# Antibody variants against a RecG C-terminal domain-containing protein

The target is an ATP-dependent DNA helicase RecG C-terminal domain-containing protein from Pseudomonadota.

Target sequence: MAESHVVSGLIAKRAEMAGLIDHHKKELSRIAGDLAHVDATIKLFAPEINLRTMHVKAHRQRNQFFRPGECQRLVLEDFRAADGAALSSRQIADQLASKKGLGADMTVQMQKNALAVLHRLEKVGMVVPAGRDGQAQTWKLV

Starting antibody Fv: VH: QVQLVQSGAEVKKPGASVKVSCKAFGYTFTNHRMHWVRQAPGQGLEWVGWIDPDDGRTRYAQKFQGRVTMTRDTSISTAYMELSRLRSDDTAVYYCARLSGLQASGFASWGQGTMVTVSS VL: DIQMTQSPSSVSASVGDRVTIACQASQYSKHGYNWYQQRPGKAPQLLIYAADRLQSGVPSRFSGSGSGTDFTLTINSLQPEDFATYYCQQRLDSVYTFGGGTKLEIK

Structure prediction before any mutation:
């Protein structure tokens, strides 16, 4: 009996998510260690400071590859350069990597960024789905 | 591999119309604009216009506005260029052409050309 | 529409020579210039796009350069197959314009 295509896809996604969780746990541990060293240094130079009451700067998740609005601007530039041609998320990802000086190993991440922009632009009516290029979905500027 | 195949040579009298076809192979026809470029004997290249096969929108060079009509039939992946009220100086090879891709706005794919001769 | 001025209109040169062809547009476009080679009886072939990028399969002796409204095509060490007519081309606002052409003839 063949396994469901949906189930095998969910298993693959689970593996990705579990790996992401493991990565973030390692990063948390590293940052906590660095903070402990910073705190120890503060106590050496200013022992009167109460570390428990110090201001914590709110962390905002930054897009590590793009300034605010930059990714969307670069995607729109790709459509203008294409002059009416439909583009896939992979084509846009390759351009994003090239424009940011990133290697081919970053293409998966750039494709995630491209898809997020494409869906946002589609929601506001700036792009529409177009014909497939092979199996790849494409979009075009309205 | 992109391939553009055009209709055969035409001989027309002044005042007539001509319609040249361009059949596209190897890509999704509605995803790319189809351009037309002409070249009179011994002369340079001259852009005529484009059609977007998806919605039928067109853009024409000012020189041809009012005399050229571009259409398409998406069911057979074919673009058409019709030039009316022909004059002897419309004698030329007419090419269809397509832009290459994302970063290239240059015409990397060309049809073989269609000779249109206008003579009395 | 853009006007494109291409010079010279013809040039005689020998195999091994270096040739430079110039093109000037009446208006700036951020998409750069394209360059084409056309041999007699054949459709044009794209050589250079976006001012300075070689099309796949084009020999490295071809190069493009320039900015703003002034662009050049350079052919280093001419080969016998390079004797042809060359065209520049620009687009602005989805309107396309070719230069008048430069015929490169064997001396």
């Amino acid at each position: 009996m063949a396994e469901s295509h949906v189930v095998s896809g969910l298993i693959a996604k689970r593996a990705e998510m579990a790996g992401l969780i493991d990565h973030h746990k390692k990063e948390l541990s590293r940052i906590a260690g660095d903070l402990a060293h910073v705190d120890a240094t503060i106590k050496l130079f200013a022992p009167e400071i109460n570390l428990r009451t110090m201001h914590v700067k709110a962390h905002r998740q930054r897009n590590q590859f793009f300034r605010p609005g930059e990714c969307q601007r670069l995607v729109l530039e790709d459509f203008r350069a294409a002059d009416g041609a439909a583009l896939s998320s992979r084509q846009i990802a390759d351009q994003l990597a090239s424009k940011k000086g990133l290697g081919a190993d970053m293409t998966v991440q750039m494709q995630k960024n491209a898809l997020a922009v494409l869906h946002r632009l589609e929601k506001v009516g700036m792009v529409v789905p177009a014909g497939r290029d092979g199996q790849a979905q494409t979009w075009k500027l309205v | 591999q992109v391939q553009l195949v055009q209709s055969g040579a035409e001989v027309k009298k002044p005042g007539a119309s001509v319609k040249v076809s361009c059949k596209a192979f190897g890509y999704t026809f509605t995803n790319h604009r189809m351009h037309w470029v002409r070249q009179a004997p011994g002369q340079g290249l001259e852009w005529v216009g484009w059609i977007d096969p998806d919605d039928g929108r067109t853009r024409y060079a000012q020189k041809f506005q009012g005399r050229v009509t571009m259409t398409r039939d998406t069911s057979i992946s074919t673009a058409y260029m019709e030039l009316s009220r022909l004059r002897s100086d419309d004698t030329a090879v007419y090419y269809c052409a397509r832009l290459s891709g994302l970063q290239a706005s240059g015409f990397a794919s060309w049809g073989q050309g269609t000779m249109v001769t206008v003579s009395s | 529409d853009i006007q494109m001025t291409q010079s010279p209109s013809s040039v005689s040169a020998s195999v091994g020579d270096r040739v430079t062809i110039a093109c000037q547009a009446s208006q700036y476009s951020k998409h750069g210039y394209n360059w084409y080679q056309q041999r007699p009886g054949k459709a044009p072939q794209l050589l250079i796009y976006a001012a300075d990028r070689l099309q796949s399969g084009v020999p490295s002796r071809f190069s493009g350069s320039g900015s703003g409204t002034d662009f050049t095509l350079t052919i280093n060490s001419l080969q016998p197959e390079d004797f042809a007519t060359y065209y520049c081309q620009q687009r602005l606002d989805s309107v396309y314009t070719f230069g008048g052409g430069t015929k490169l003839e064997i001396k």

The site centres on the target's D83–L87 loop, flanked by helices bearing D78, R80, A81, Q91 and Q95, with G131, R132, T138 and K140 alongside. Numbering is sequential along each chain. All structures and effects on binding are computed estimates, plausible but unmeasured.

Initially, heavy-chain R33 and light-chain R91, S94 and Y96 surround target D83. Heavy-chain D52 and D54 pair with target K140, while heavy-chain L102 and Q103 lie against target Q95. Each variant is built on and compared with the template, the best design so far.

1. Heavy-chain L99F with light-chain K30V/R91W lowers predicted affinity. The tryptophan still touches target A81 and D83, but loses the arginine's salt bridge to D83 and hydrogen bonds to the R80 and A81 backbone. These losses probably outweigh the phenylalanine's new packing on D83 and the removal of a lysine near the like-charged R80.

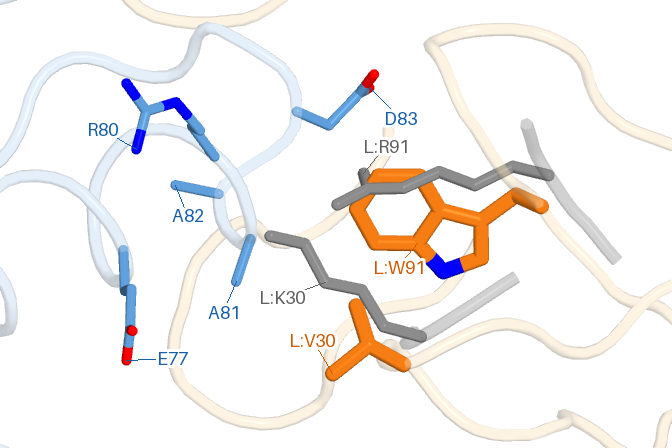
Light-chain K30V/R91W near target R80, A81 and D83, with old side chains gray, new ones orange and target residues blue. Only one of the repeated predictions is pictured each time, with dashes for its possible hydrogen bonds; only those that persist from model to model count as bonds in the text.

2. Heavy-chain N31R with light-chain K30V is predicted to bind far more weakly, and no reliable complex emerges. The asparagine hydrogen-bonds to the backbone of target A86 and G131, a close fit that a long arginine may be unable to reproduce.

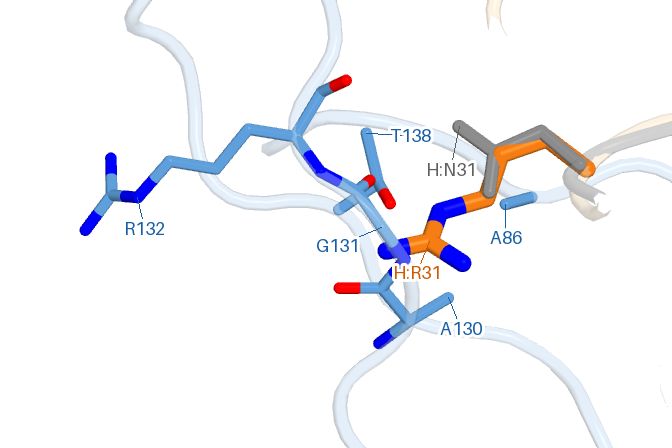
Heavy-chain N31R overlaid on the template's pose, beside target A86, G131 and T138.

3. Heavy-chain A104G with light-chain H31Y is expected to be a stronger binder and becomes the template. The histidine packs on target A81, whereas the larger tyrosine also reaches R80, which may explain the gain. Neither alanine nor glycine makes a persistent contact, though an effect on loop shape cannot be excluded.

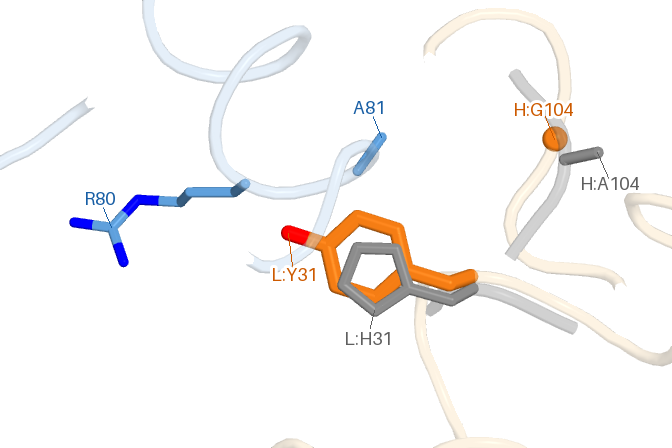
Light-chain H31Y and heavy-chain A104G with target R80 and A81.

4. For heavy-chain L102H with light-chain Y31F/Y96D, predicted affinity is much lower. The binding geometry is uncertain, so only the old contacts offer clues. Y96D replaces a hydrogen-bond partner of target D83 with a potentially repulsive carboxylate, and L102H puts a polar ring where leucine meets target L87, Q91 and Q95.

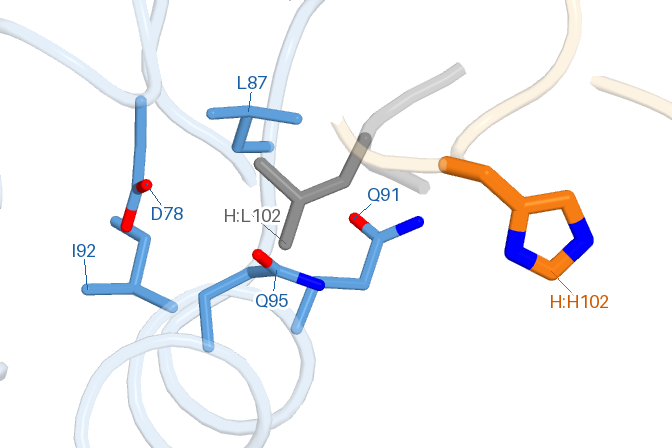
Heavy-chain L102H overlaid on the template's pose, near target L87, Q91 and Q95.

5. Heavy-chain R33Y/D52E/Q103R is expected to be a far weaker binder and cannot be placed with confidence. Tyrosine cannot replace the arginine's salt bridge to target D83, a likely cost. D52E keeps the charge facing target K140 but lengthens its reach, and the replaced glutamine only grazes target Q95.

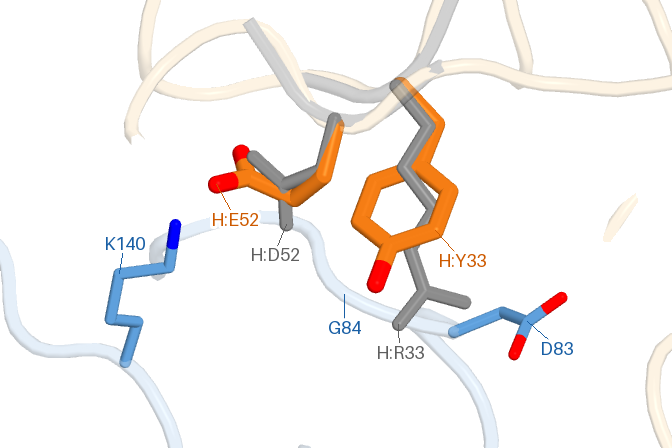
Heavy-chain R33Y/D52E overlaid on the template's pose, with target D83, G84 and K140.

6. Light-chain S94K/Y96N sharply lowers predicted affinity, leaving no dependable pose. Both original hydroxyl-bearing residues hydrogen-bond to target D83. Since lysine offers a complementary charge, the result suggests that donor placement matters more here than added positive charge.

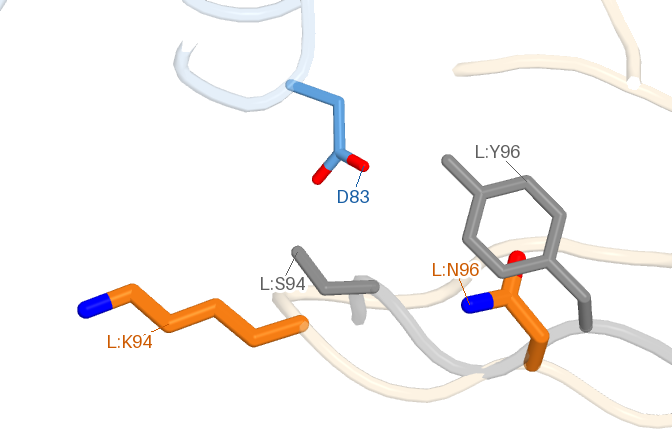
Light-chain S94K/Y96N beside target D83.

7. Heavy-chain D52S/Q103H is predicted to bind much more weakly. The histidine gains a hydrogen bond to target Q95, but the serine only brushes target K140, where aspartate forms a salt bridge. Heavy-chain N31 also loses its hold on target G131, so the charge pair may help position this side of the interface.

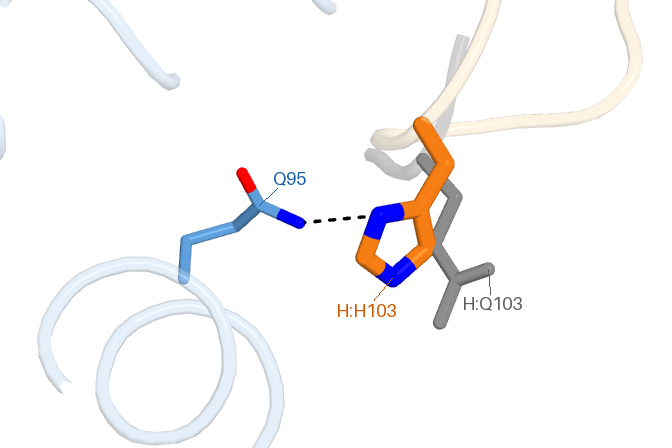
Heavy-chain Q103H beside target Q95.

8. With heavy-chain D52F/Q103L, predicted affinity is far lower, and the complex is poorly defined. Phenylalanine removes an acidic partner of target K140 and adds nonpolar bulk. This plausibly matters more than altering the glutamine's marginal contact with target Q95.

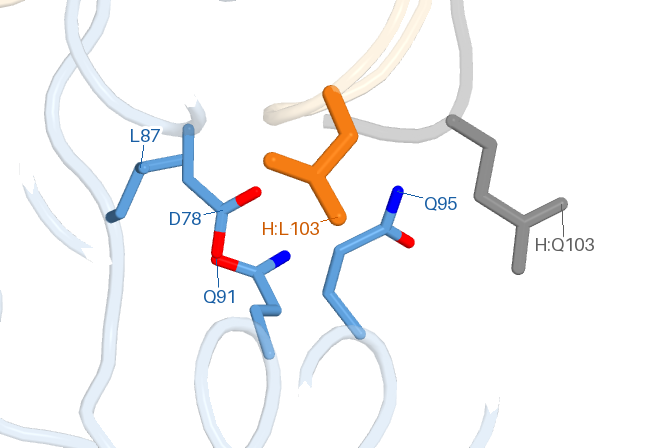
Heavy-chain Q103L among target D78, L87, Q91 and Q95.

9. Heavy-chain L102T/Q103T/S105T is predicted to bind more tightly and is carried forward. T103 rests against target Q95 more fully than the glutamine does, but T102 gives up most of the leucine's packing, and position 105 loses a faint contact with target A81. The contacts alone do not explain the gain.

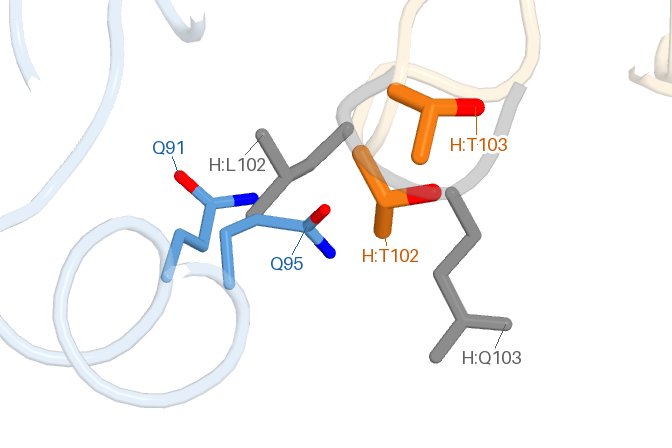
Heavy-chain L102T/Q103T near target Q91 and Q95, with the earlier binder overlaid on the variant's pose.

10. Heavy-chain T103P with light-chain Y33V gives higher predicted affinity and becomes the template. Proline extends the threonine's contact with target Q95 to D78, A81 and L87, and heavy-chain G104 gains a backbone-to-backbone hydrogen bond with A81. The rigid ring may hold CDR-H3 in a complementary shape. Light-chain Y31 loses its packing on target R80. Light-chain position 33 has no stable target contact before or after, but could contribute indirectly.

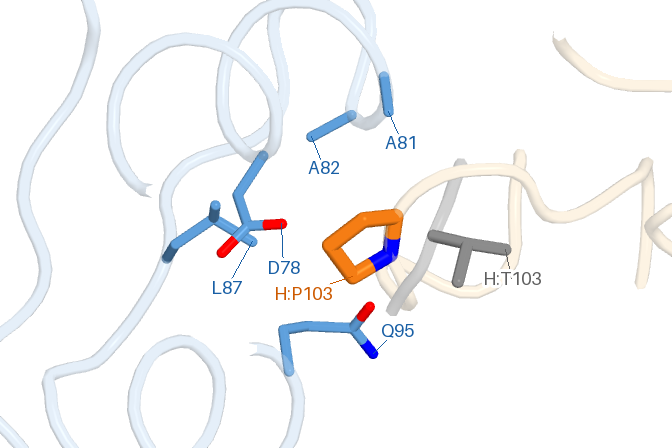
Heavy-chain T103P among target D78, A81, L87 and Q95.

11. Heavy-chain D54G with light-chain Y31M is expected to be a weaker binder. Methionine preserves the packing on target A81, whereas glycine forfeits one of the two salt bridges to target K140, making it the likelier cause.

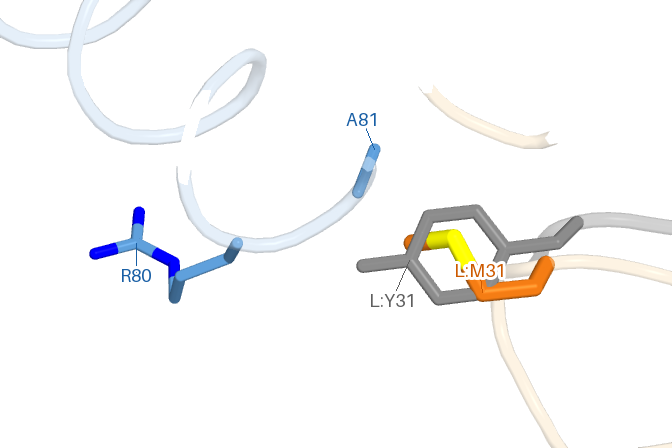
Light-chain Y31M beside target R80 and A81.

12. Heavy-chain G101Q/P103V with light-chain R91E has much lower predicted affinity and no well-defined binding mode. Glutamate cannot donate the arginine's hydrogen bonds to the target R80 and A81 backbone, and may repel D83. The heavy-chain mutations remove the well-packed proline and add bulk near target L87 and Q91.

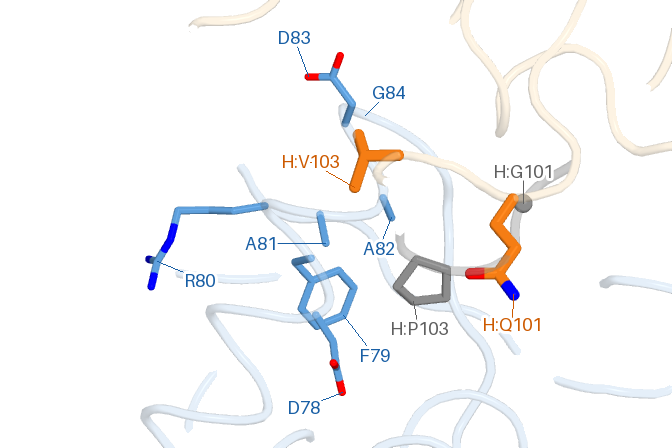
Heavy-chain G101Q/P103V overlaid on the template's pose, along target D78 to G84.

13. Heavy-chain L99E/G104A with light-chain D52N is predicted to bind far more weakly, with no trustworthy placement. L99E introduces an acid where leucine skims target A82 and D83, and the alanine's methyl might disturb the backbone bond to target A81. The replaced light-chain aspartate has no consistent target contact.

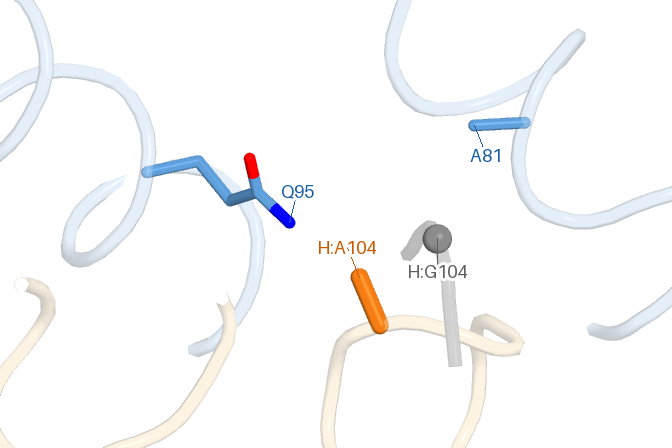
Heavy-chain G104A with target A81 and Q95.

14. For heavy-chain N31P with light-chain R91N, predicted affinity falls steeply and the pose is unresolved. Proline lacks both the backbone NH and the side-chain amide of the asparagine, which hydrogen-bonds to target A86, G131 and T138. The shorter light-chain residue probably cannot reach the target R80 and A81 backbone.

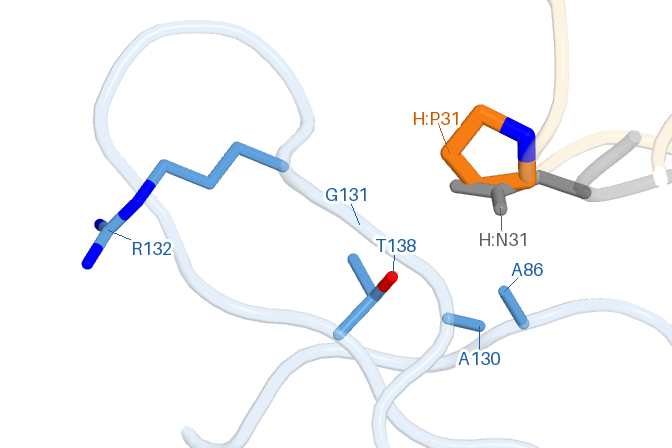
Heavy-chain N31P near target A86, G131 and T138.

15. Heavy-chain T28W/T102L with light-chain S94W is expected to be a much weaker binder. Both tryptophans touch the target, but hydrogen bonds to its R132 backbone and to D83 disappear. The leucine packs on target D78, A82, L87 and Q95, while heavy-chain P103 loses D78, A81 and L87, suggesting that the two neighbours compete for one surface.

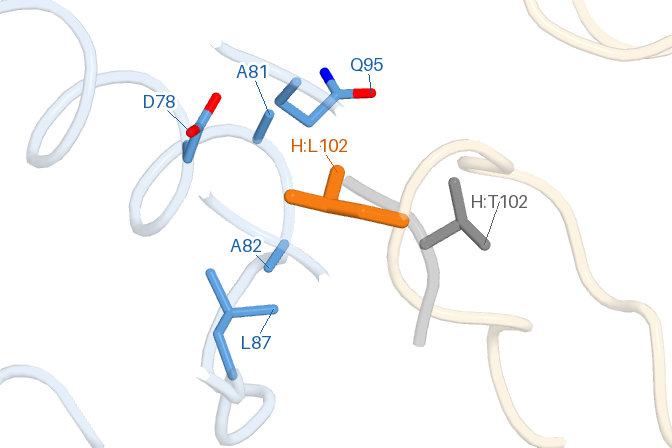
Heavy-chain T102L among target D78, A82, L87 and Q95.

The best design is variant 10, which carries heavy-chain L102T/Q103P/A104G/S105T and light-chain H31Y/Y33V. It is predicted to bind far more tightly than the starting antibody, with a confidently modelled interface.

Final sequence: VH: QVQLVQSGAEVKKPGASVKVSCKAFGYTFTNHRMHWVRQAPGQGLEWVGWIDPDDGRTRYAQKFQGRVTMTRDTSISTAYMELSRLRSDDTAVYYCARLSGTPGTGFASWGQGTMVTVSS VL: DIQMTQSPSSVSASVGDRVTIACQASQYSKYGVNWYQQRPGKAPQLLIYAADRLQSGVPSRFSGSGSGTDFTLTINSLQPEDFATYYCQQRLDSVYTFGGGTKLEIK

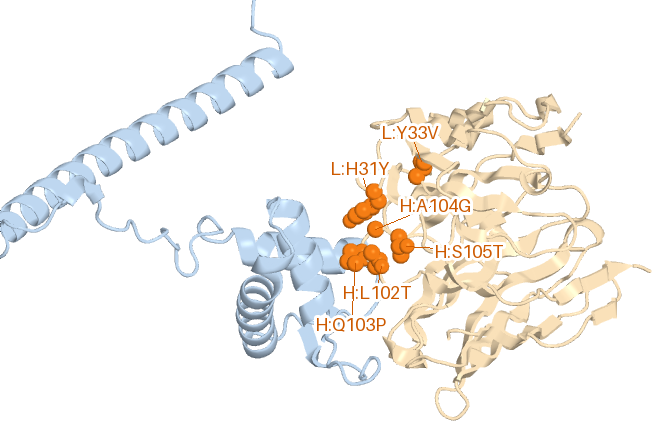
The final complex, with the target pale blue, the binder pale orange and side chains that differ from the start as orange spheres.

The predictions favor a binder that satisfies two target charges. Target D83 is best served by arginines at heavy-chain 33 and light-chain 91 and by hydroxyl groups at light-chain 94 and 96. In the final design, R33 supplies the salt bridge, while R91 packs on D83 and bonds to the target R80 and A81 backbone. Target K140 is best matched by aspartates at heavy-chain 52 and 54. Nearby, the compact, polar heavy-chain T28 and N31 hydrogen-bond to the target backbone.

Against the helices, the favored arrangement is a small heavy-chain T102 followed by P103 and G104, with light-chain Y31 on target A81. Because every variant combines mutations, these individual preferences remain inferences. Taken together, the predictions argue against placing acids near target D83, removing either acidic partner of target K140, exchanging hydrogen-bonding residues for bulky ones, or crowding the CDR-H3 proline.